Substitutions in a nanobody directed at a Mesorhizobium DUF982 protein

The target is a DUF982 domain-containing protein from Mesorhizobium: MDKLQFTVPVRIKADPTAHVSEIYDVDDALTFLQNWETGRLGPVYQTAMSSCFAAKVNEVTAEQARNDFLNFAQVAGILAKDDAPSTVPEGENGLKPVPK

The starting nanobody, numbered sequentially along its chain, is: QVQLQESGGGLVQPGGSLRLSCAASGSVSSVNAQGWYRQAPGKQRELVAAIMYFGFAFYADSVKGRFTISRDNAKNTVYLQMNSLKPEDTAVYYCTALNLKLNRAYWGQGTQVTVSS

Here is the predicted structure of the unmutated complex.
Amino acid sequence: MDKLQFTVPVRIKADPTAHVSEIYDVDDALTFLQNWETGRLGPVYQTAMSSCFAAKVNEVTAEQARNDFLNFAQVAGILAKDDAPSTVPEGENGLKPVPK
Amino acid sequence: QVQLQESGGGLVQPGGSLRLSCAASGSVSSVNAQGWYRQAPGKQRELVAAIMYFGFAFYADSVKGRFTISRDNAKNTVYLQMNSLKPEDTAVYYCTALNLKLNRAYWGQGTQVTVSS
């Protein structure tokens, strides 16, 4: 389970008005891809789906699946741009949330 | 819960063909993908082929061009057509299914495929 986590989450914004979603692991990516009903004929979608399945069954690494999912998100135009909402991606030093 | 039933295994000569079937039943509406693994004696279990329910399929390098996975969406059944079989294809073949909504993978009990003269 935890061995399928991405080292860096992939941030998704399906359109300019959508919520930003964070994809933390292969299972999140598979769930997203299953629910993504447009553009399923594209080769990058199919590669991402294949890599995520393979990672879940230990044929490829979680990082390979992340890279293929990231490529799908870039091609589909749904990768959240860090320069729009924030200058600091998740997991980087230099910006901390304010404690409650 | 999802139940998987495999069939179609057996003994075949090198160069021959077999067709495996795996029917999924039970809570199948949430199953999104099915695949086949195999395990030869003394070896690690390995993926053979998998198919997503919208029809995308991929294969282990060792079987590309010889094996074809397909799915009957109405029956939640996948098939593995195995052509040009070799002795190294001898293994127990396991069907698996993924339920992404419940984050679960399910396994069949396996069917023996033996490729021998």

Every structure and outcome described here is computed, and none is measured.

The first trial, F54N in CDR2, is predicted to leave binding about the same. It exchanges an aromatic ring for a small polar amide, but neither the starting design nor the variant can be placed reliably on the target, so there are no contacts to compare. The starting design remains the incumbent, the best design so far.

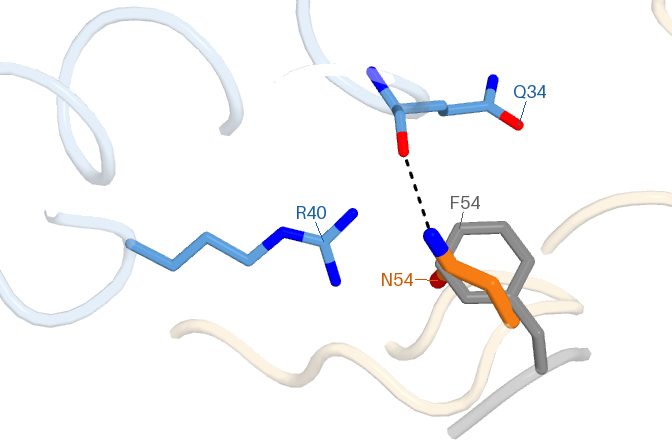
F54N in an overlay near target Gln34 and Arg40, with the old side chain gray, the new one orange and target residues blue. Only one of the repeated predictions is pictured each time, with dashes for its possible hydrogen bonds; the text follows the consensus of the predictions, so the two can differ.

F56I, also in CDR2, makes no appreciable difference to predicted binding. With a branched aliphatic side chain in place of the ring, the nanobody still lacks a well-defined position on the target.

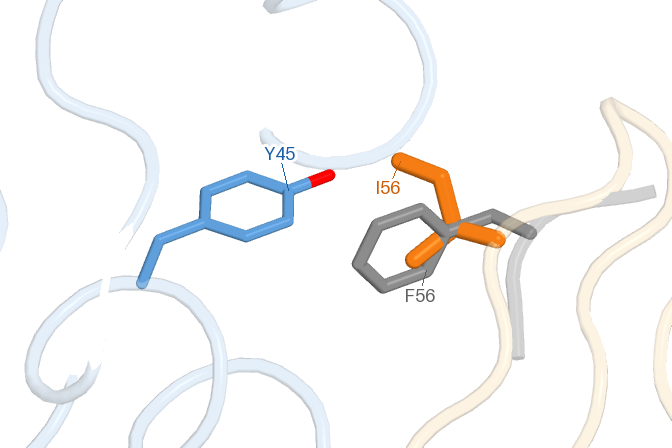
F56I in an overlay with target Tyr45.

Combining Q34F in CDR1 with F56N leaves predicted binding essentially unchanged. One site gains a ring and the other loses one, yet the complex stays too uncertain to reveal the role of either.

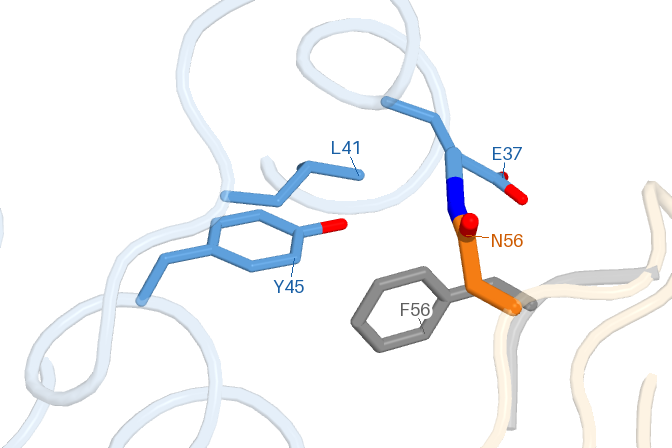
F56N in an overlay with target Glu37, Leu41 and Tyr45.

M52F in CDR2 is predicted to boost binding. The nanobody now takes up a defined position, with its Phe52 against Leu30, Met49 and Phe53 on the target's helices. A flat, rigid ring plausibly fits this hydrophobic patch better than flexible methionine and gives up less freedom on burial. The variant becomes the incumbent.

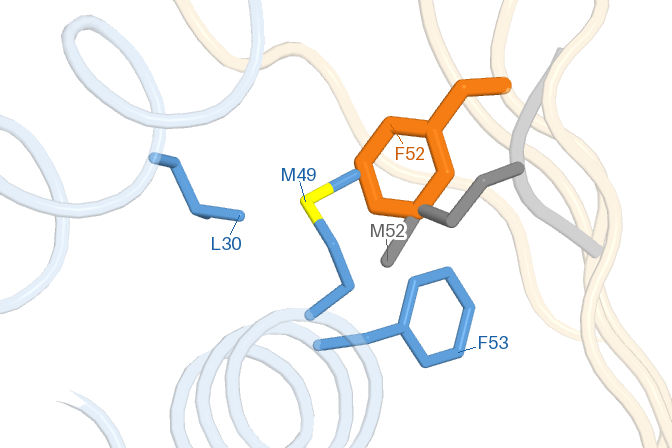
M52F with target Leu30, Met49 and Phe53.

Together, G35N in CDR1 and F54L are predicted to diminish binding sharply. In the incumbent, Gly35 grazes target Phe53, while the binder's Phe54 lies against target Gln34, Arg40 and Met49. The variant has no reliable placement. Asparagine may crowd a site that had no side chain, or leucine may cover too little of the surface under the ring; the trial cannot separate these effects.

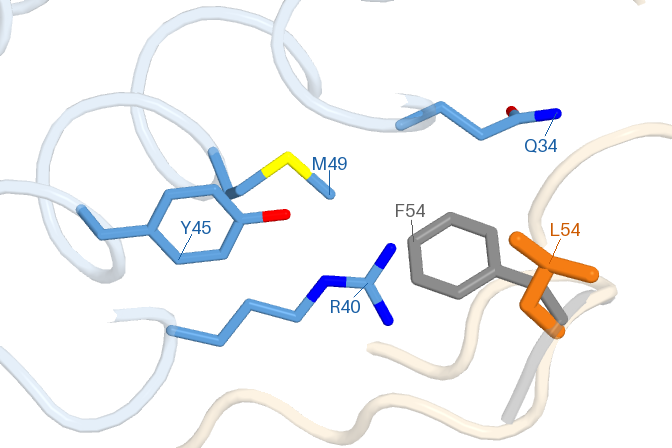
F54L in an overlay with target Gln34, Arg40, Tyr45 and Met49.

The pairing of A50M in CDR2 with T96L in CDR3 is predicted to diminish binding greatly. The binder's Ala50 and Thr96 both rest on target Phe53, and Thr96 also meets target Val57. Enlarging them leaves the complex poorly defined. There is probably little spare room around the target's ring, even for hydrophobic groups, although either substitution could be responsible.

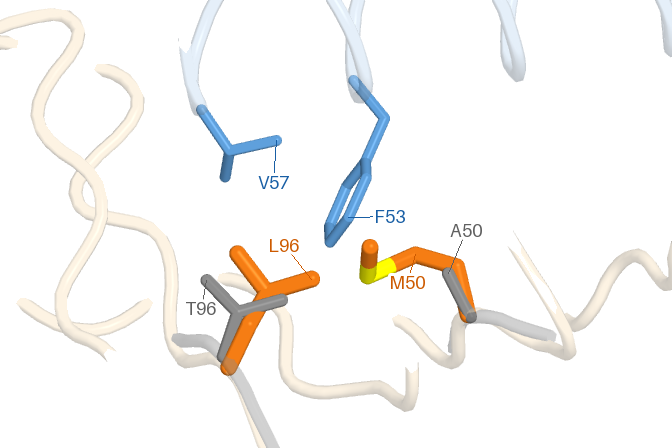
T96L and A50M in an overlay with target Phe53 and Val57.

When A50M is combined with F54T, the pair is predicted to diminish binding by a wide margin. The binder's small contact with target Phe53 and its aromatic contact with target Gln34, Arg40 and Met49 are altered at once, and no dependable arrangement emerges. A50M is common to this trial and the previous one, but it is not tested alone, and shrinking the binder's Phe54 to threonine could also account for the loss.

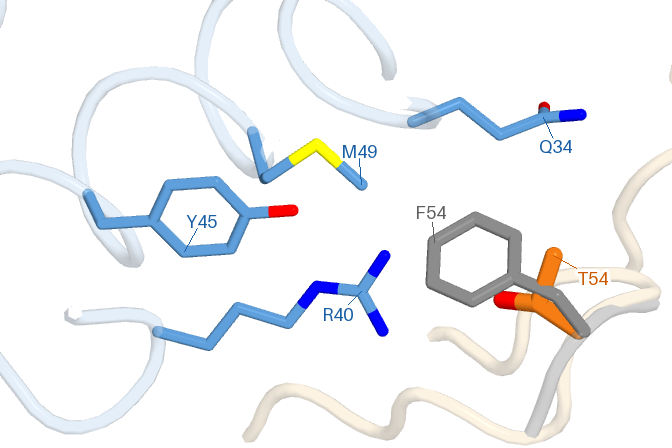
F54T in an overlay with target Gln34, Arg40, Tyr45 and Met49.

N103W in CDR3 is predicted to diminish binding severely. The incumbent's Asn103 forms a hydrogen bond to target Lys56, whereas the tryptophan variant cannot be positioned with confidence. An indole has no oxygen to accept a bond from lysine, and its bulk may also keep the loop from settling against the target.

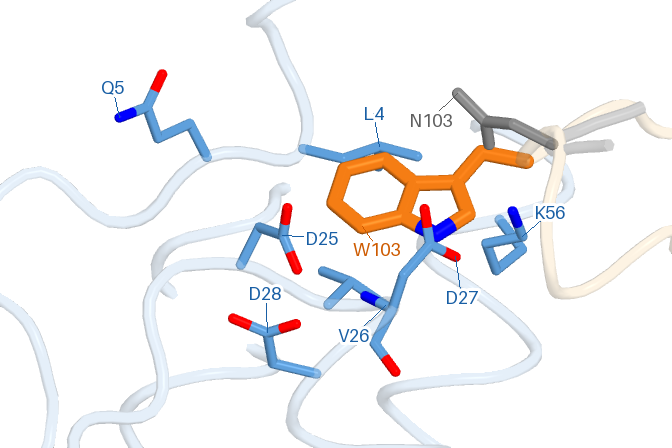
N103W in an overlay with target residues including Leu4, Asp27 and Lys56.

L98V, a shortening within CDR3, is predicted to boost binding. Valine keeps the contacts that leucine makes with target Phe53 and Lys56, and the differences appear farther along the loop. The binder's Asn99 and Leu102 gain backbone hydrogen bonds to target Lys56, while its Asn103 gives up bonding to that lysine and rests against target Leu4. The smaller side chain seems to let the loop close around the lysine. L98V joins M52F in the incumbent.

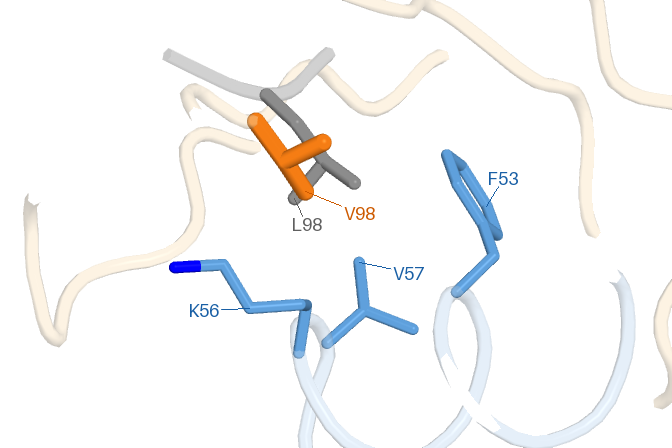
L98V with target Phe53, Lys56 and Val57.

In CDR1, A33I is predicted to diminish binding steeply. Alanine touches target Phe53, and isoleucine reaches target Leu30 as well. However, the binder's Phe52 loses target Phe53, and the backbone bonds from its Asn99 and Leu102 to target Lys56 give way to the earlier bond from Asn103. The added bulk appears to displace more valuable interactions than it creates.

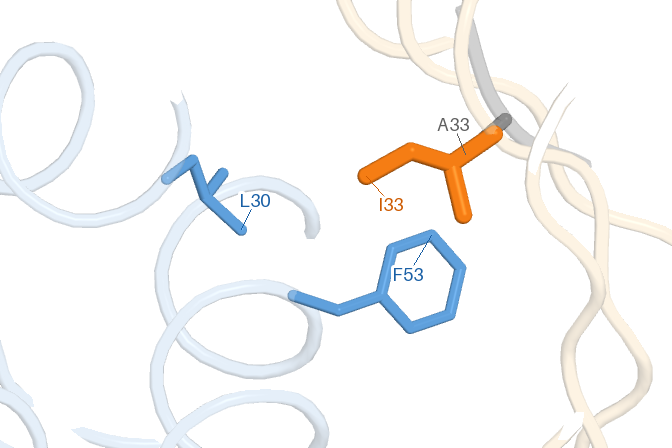
A33I with target Leu30 and Phe53.

T96R is predicted to diminish binding drastically. The incumbent's threonine sits against target Phe53 and Val57, and with arginine the complex is no longer well defined. A long, charged side chain is probably hard to accommodate on this nonpolar surface. The result agrees with the trial containing T96L in suggesting that the position needs a compact residue.

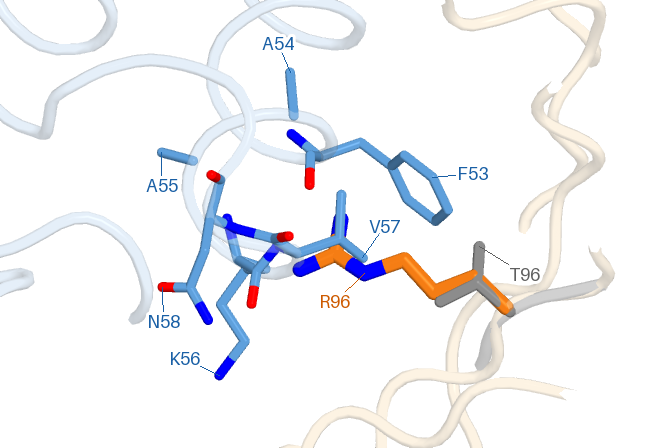
T96R in an overlay with target residues Phe53 through Asn58.

The CDR3 substitution A105V is predicted to diminish binding strongly. Either side chain contacts target Val57, but with valine the binder's Asn99 and Leu102 lose their backbone bonds to target Lys56, and its Asn103 leaves target Leu4. New packing between binder Leu100 and the lysine apparently does not compensate. In this incumbent, the cost seems to come from a rearranged loop.

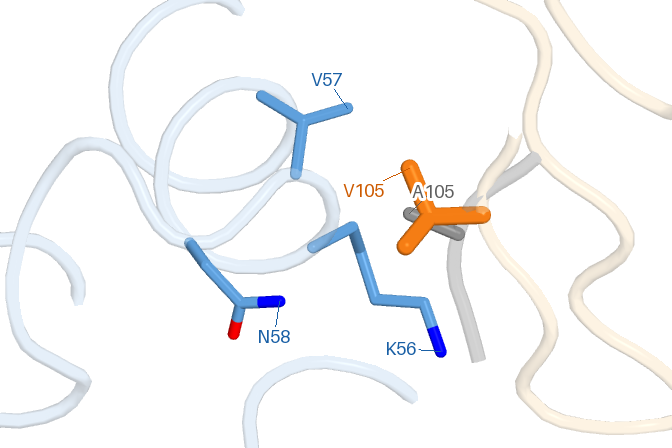
A105V with target Lys56, Val57 and Asn58.

A33M is predicted to diminish binding, though less than A33I. Methionine extends beyond alanine's contact with target Phe53 to reach target Leu30 and Lys56. Once again the binder's Phe52 parts from target Phe53, and its Asn103 bonds to the lysine in place of Asn99 and Leu102. An unbranched, flexible chain may adapt more easily than isoleucine while still being too large for the site.

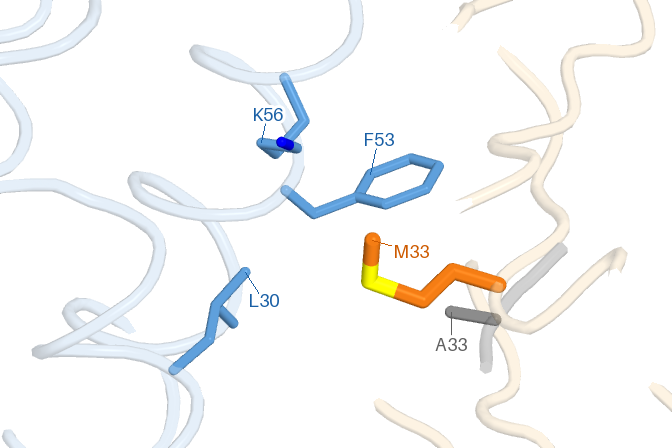
A33M with target Leu30, Phe53 and Lys56.

Q34V in CDR1 and A57I in CDR2 are jointly predicted to boost binding. Binder residue 34 only brushes target Phe53, whether glutamine or valine, and binder residue 57 has no persistent target contact in either form. Elsewhere the binder's Phe52 loses target Leu30, and its Phe58 loses target Met49 and Phe53, so the contacts do not explain the gain. Beta-branched residues might steady the nanobody's own strands, but neither substitution can be credited individually. Both pass into the incumbent.

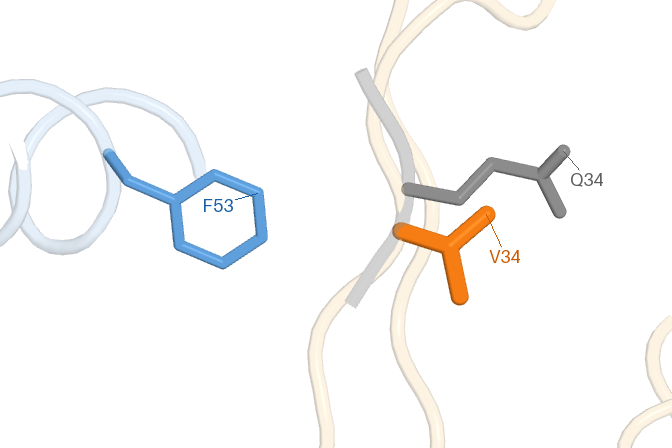
Q34V with target Phe53.

F52T is predicted to diminish binding heavily. The incumbent's ring lies on target Met49 and Phe53, and replacing it with a short, polar side chain leaves no trustworthy placement. Since methionine here also gives an undefined complex, the broad aromatic surface probably matters more than hydrophobicity alone.

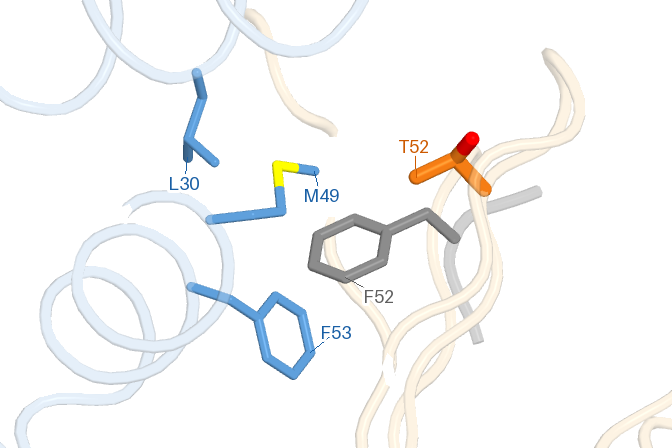
F52T with target Leu30, Met49 and Phe53.

In CDR2, F58L is predicted to diminish binding. Leucine retains phenylalanine's contacts with target Gln46 and Ser50 and adds target Met49, while the binder's Tyr37 and Arg45 gain packing against target Phe53 and Glu59, respectively. These additions do not account for the decline. A flat ring may simply fit this stretch of helix more closely.

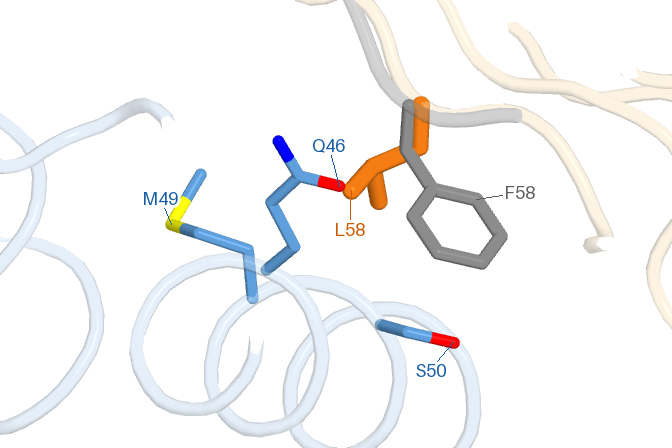
F58L with target Gln46, Met49 and Ser50.

A105V, repeated in the incumbent that now carries Q34V and A57I, is predicted to leave binding much as it is. Valine meets target Val57 just as alanine does, and this time the other CDR3 contacts are undisturbed. Tolerance of the extra bulk therefore seems to depend on the surrounding sequence. The incumbent keeps alanine.

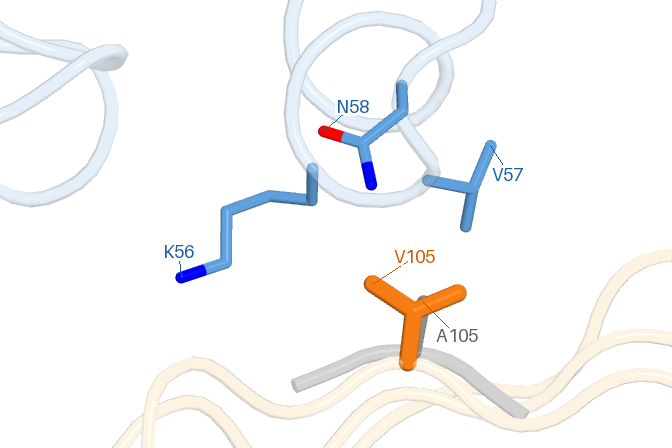
A105V with target Lys56, Val57 and Asn58.

Repeated in the same incumbent, A33I is predicted to diminish binding, although less steeply than before. Isoleucine contacts only target Phe53, as alanine does, but the binder's Phe52 loses that ring and its Leu102 loses the backbone bond to target Lys56. The lysine instead gains packing from binder Leu100 and a hydrogen bond from binder Asn103. The recurring pattern suggests that enlarging residue 33 disturbs CDR2 and CDR3 alike.

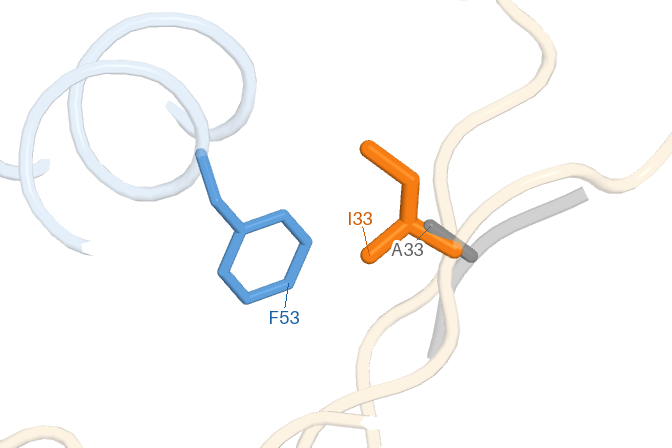
A33I with target Phe53.

N32D in CDR1 has little effect on predicted binding. Neither the amide nor the carboxylate makes lasting contact with the target, which probably explains why the added charge is tolerated. The binder's Tyr37 gains a contact with target Phe53 without evident benefit, and the incumbent stands.

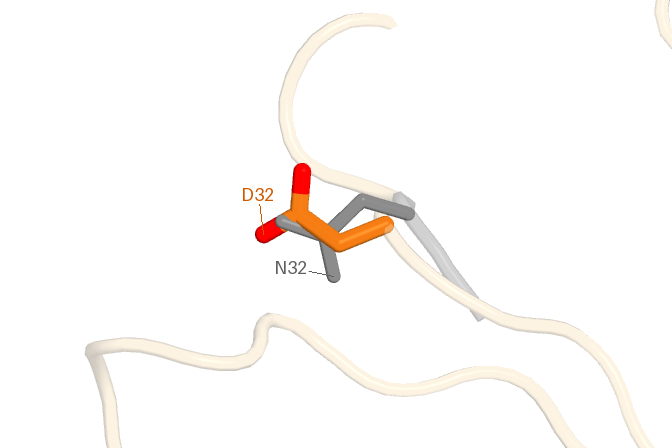
N32D, with no target residue close enough to be drawn.

The best design overall carries Q34V, M52F, A57I and L98V, which together are predicted to boost binding greatly over the start and give a confidently modelled interface. Its sequence is: QVQLQESGGGLVQPGGSLRLSCAASGSVSSVNAVGWYRQAPGKQRELVAAIFYFGFIFYADSVKGRFTISRDNAKNTVYLQMNSLKPEDTAVYYCTAVNLKLNRAYWGQGTQVTVSS

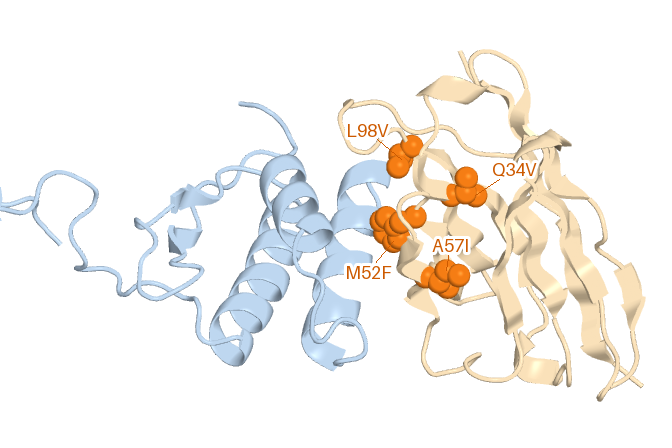
The final complex, with the target pale blue, the binder pale orange and side chains that differ from the start as orange spheres.

The predictions favor a binder that fits closely around target Phe53 and covers the neighboring helical surface with aromatic rings. The clearest requirement is the binder's Phe52, which lies on target Met49 and Phe53. Beside it, binder Phe58 meets target Gln46 and Ser50 and is preferred to leucine. Binder Phe54 and Phe56 extend the cover over target Arg40 and Met49, although no trial isolates their contribution within a defined complex.

Around target Phe53 and Val57, the favored binder side chains are compact: Ala33, Thr96 and Val98, with weaker evidence for Ala50 and a background-dependent preference for Ala105. CDR3 does best when it can form backbone hydrogen bonds to target Lys56, supplied in the final model by Leu100 and Leu102, while its Lys101 and Asn103 bond to target Thr31 and Asp2, respectively. The nanobody framework completes the interface, with Leu47 on target Ser50 and Phe53, Tyr37 and Trp107 on target Val57 and Glu59, and Arg45 in a salt bridge with that glutamate. Binder Val34 and Ile57 are favored as a pair despite making little contact.

The predictions argue against removing the rings at binder positions 52 and 58, enlarging position 33, or placing arginine at 96 or tryptophan at 103. A larger side chain that reaches more of the target is not expected to help if it unsettles the packing on target Phe53 or the backbone bonds to target Lys56.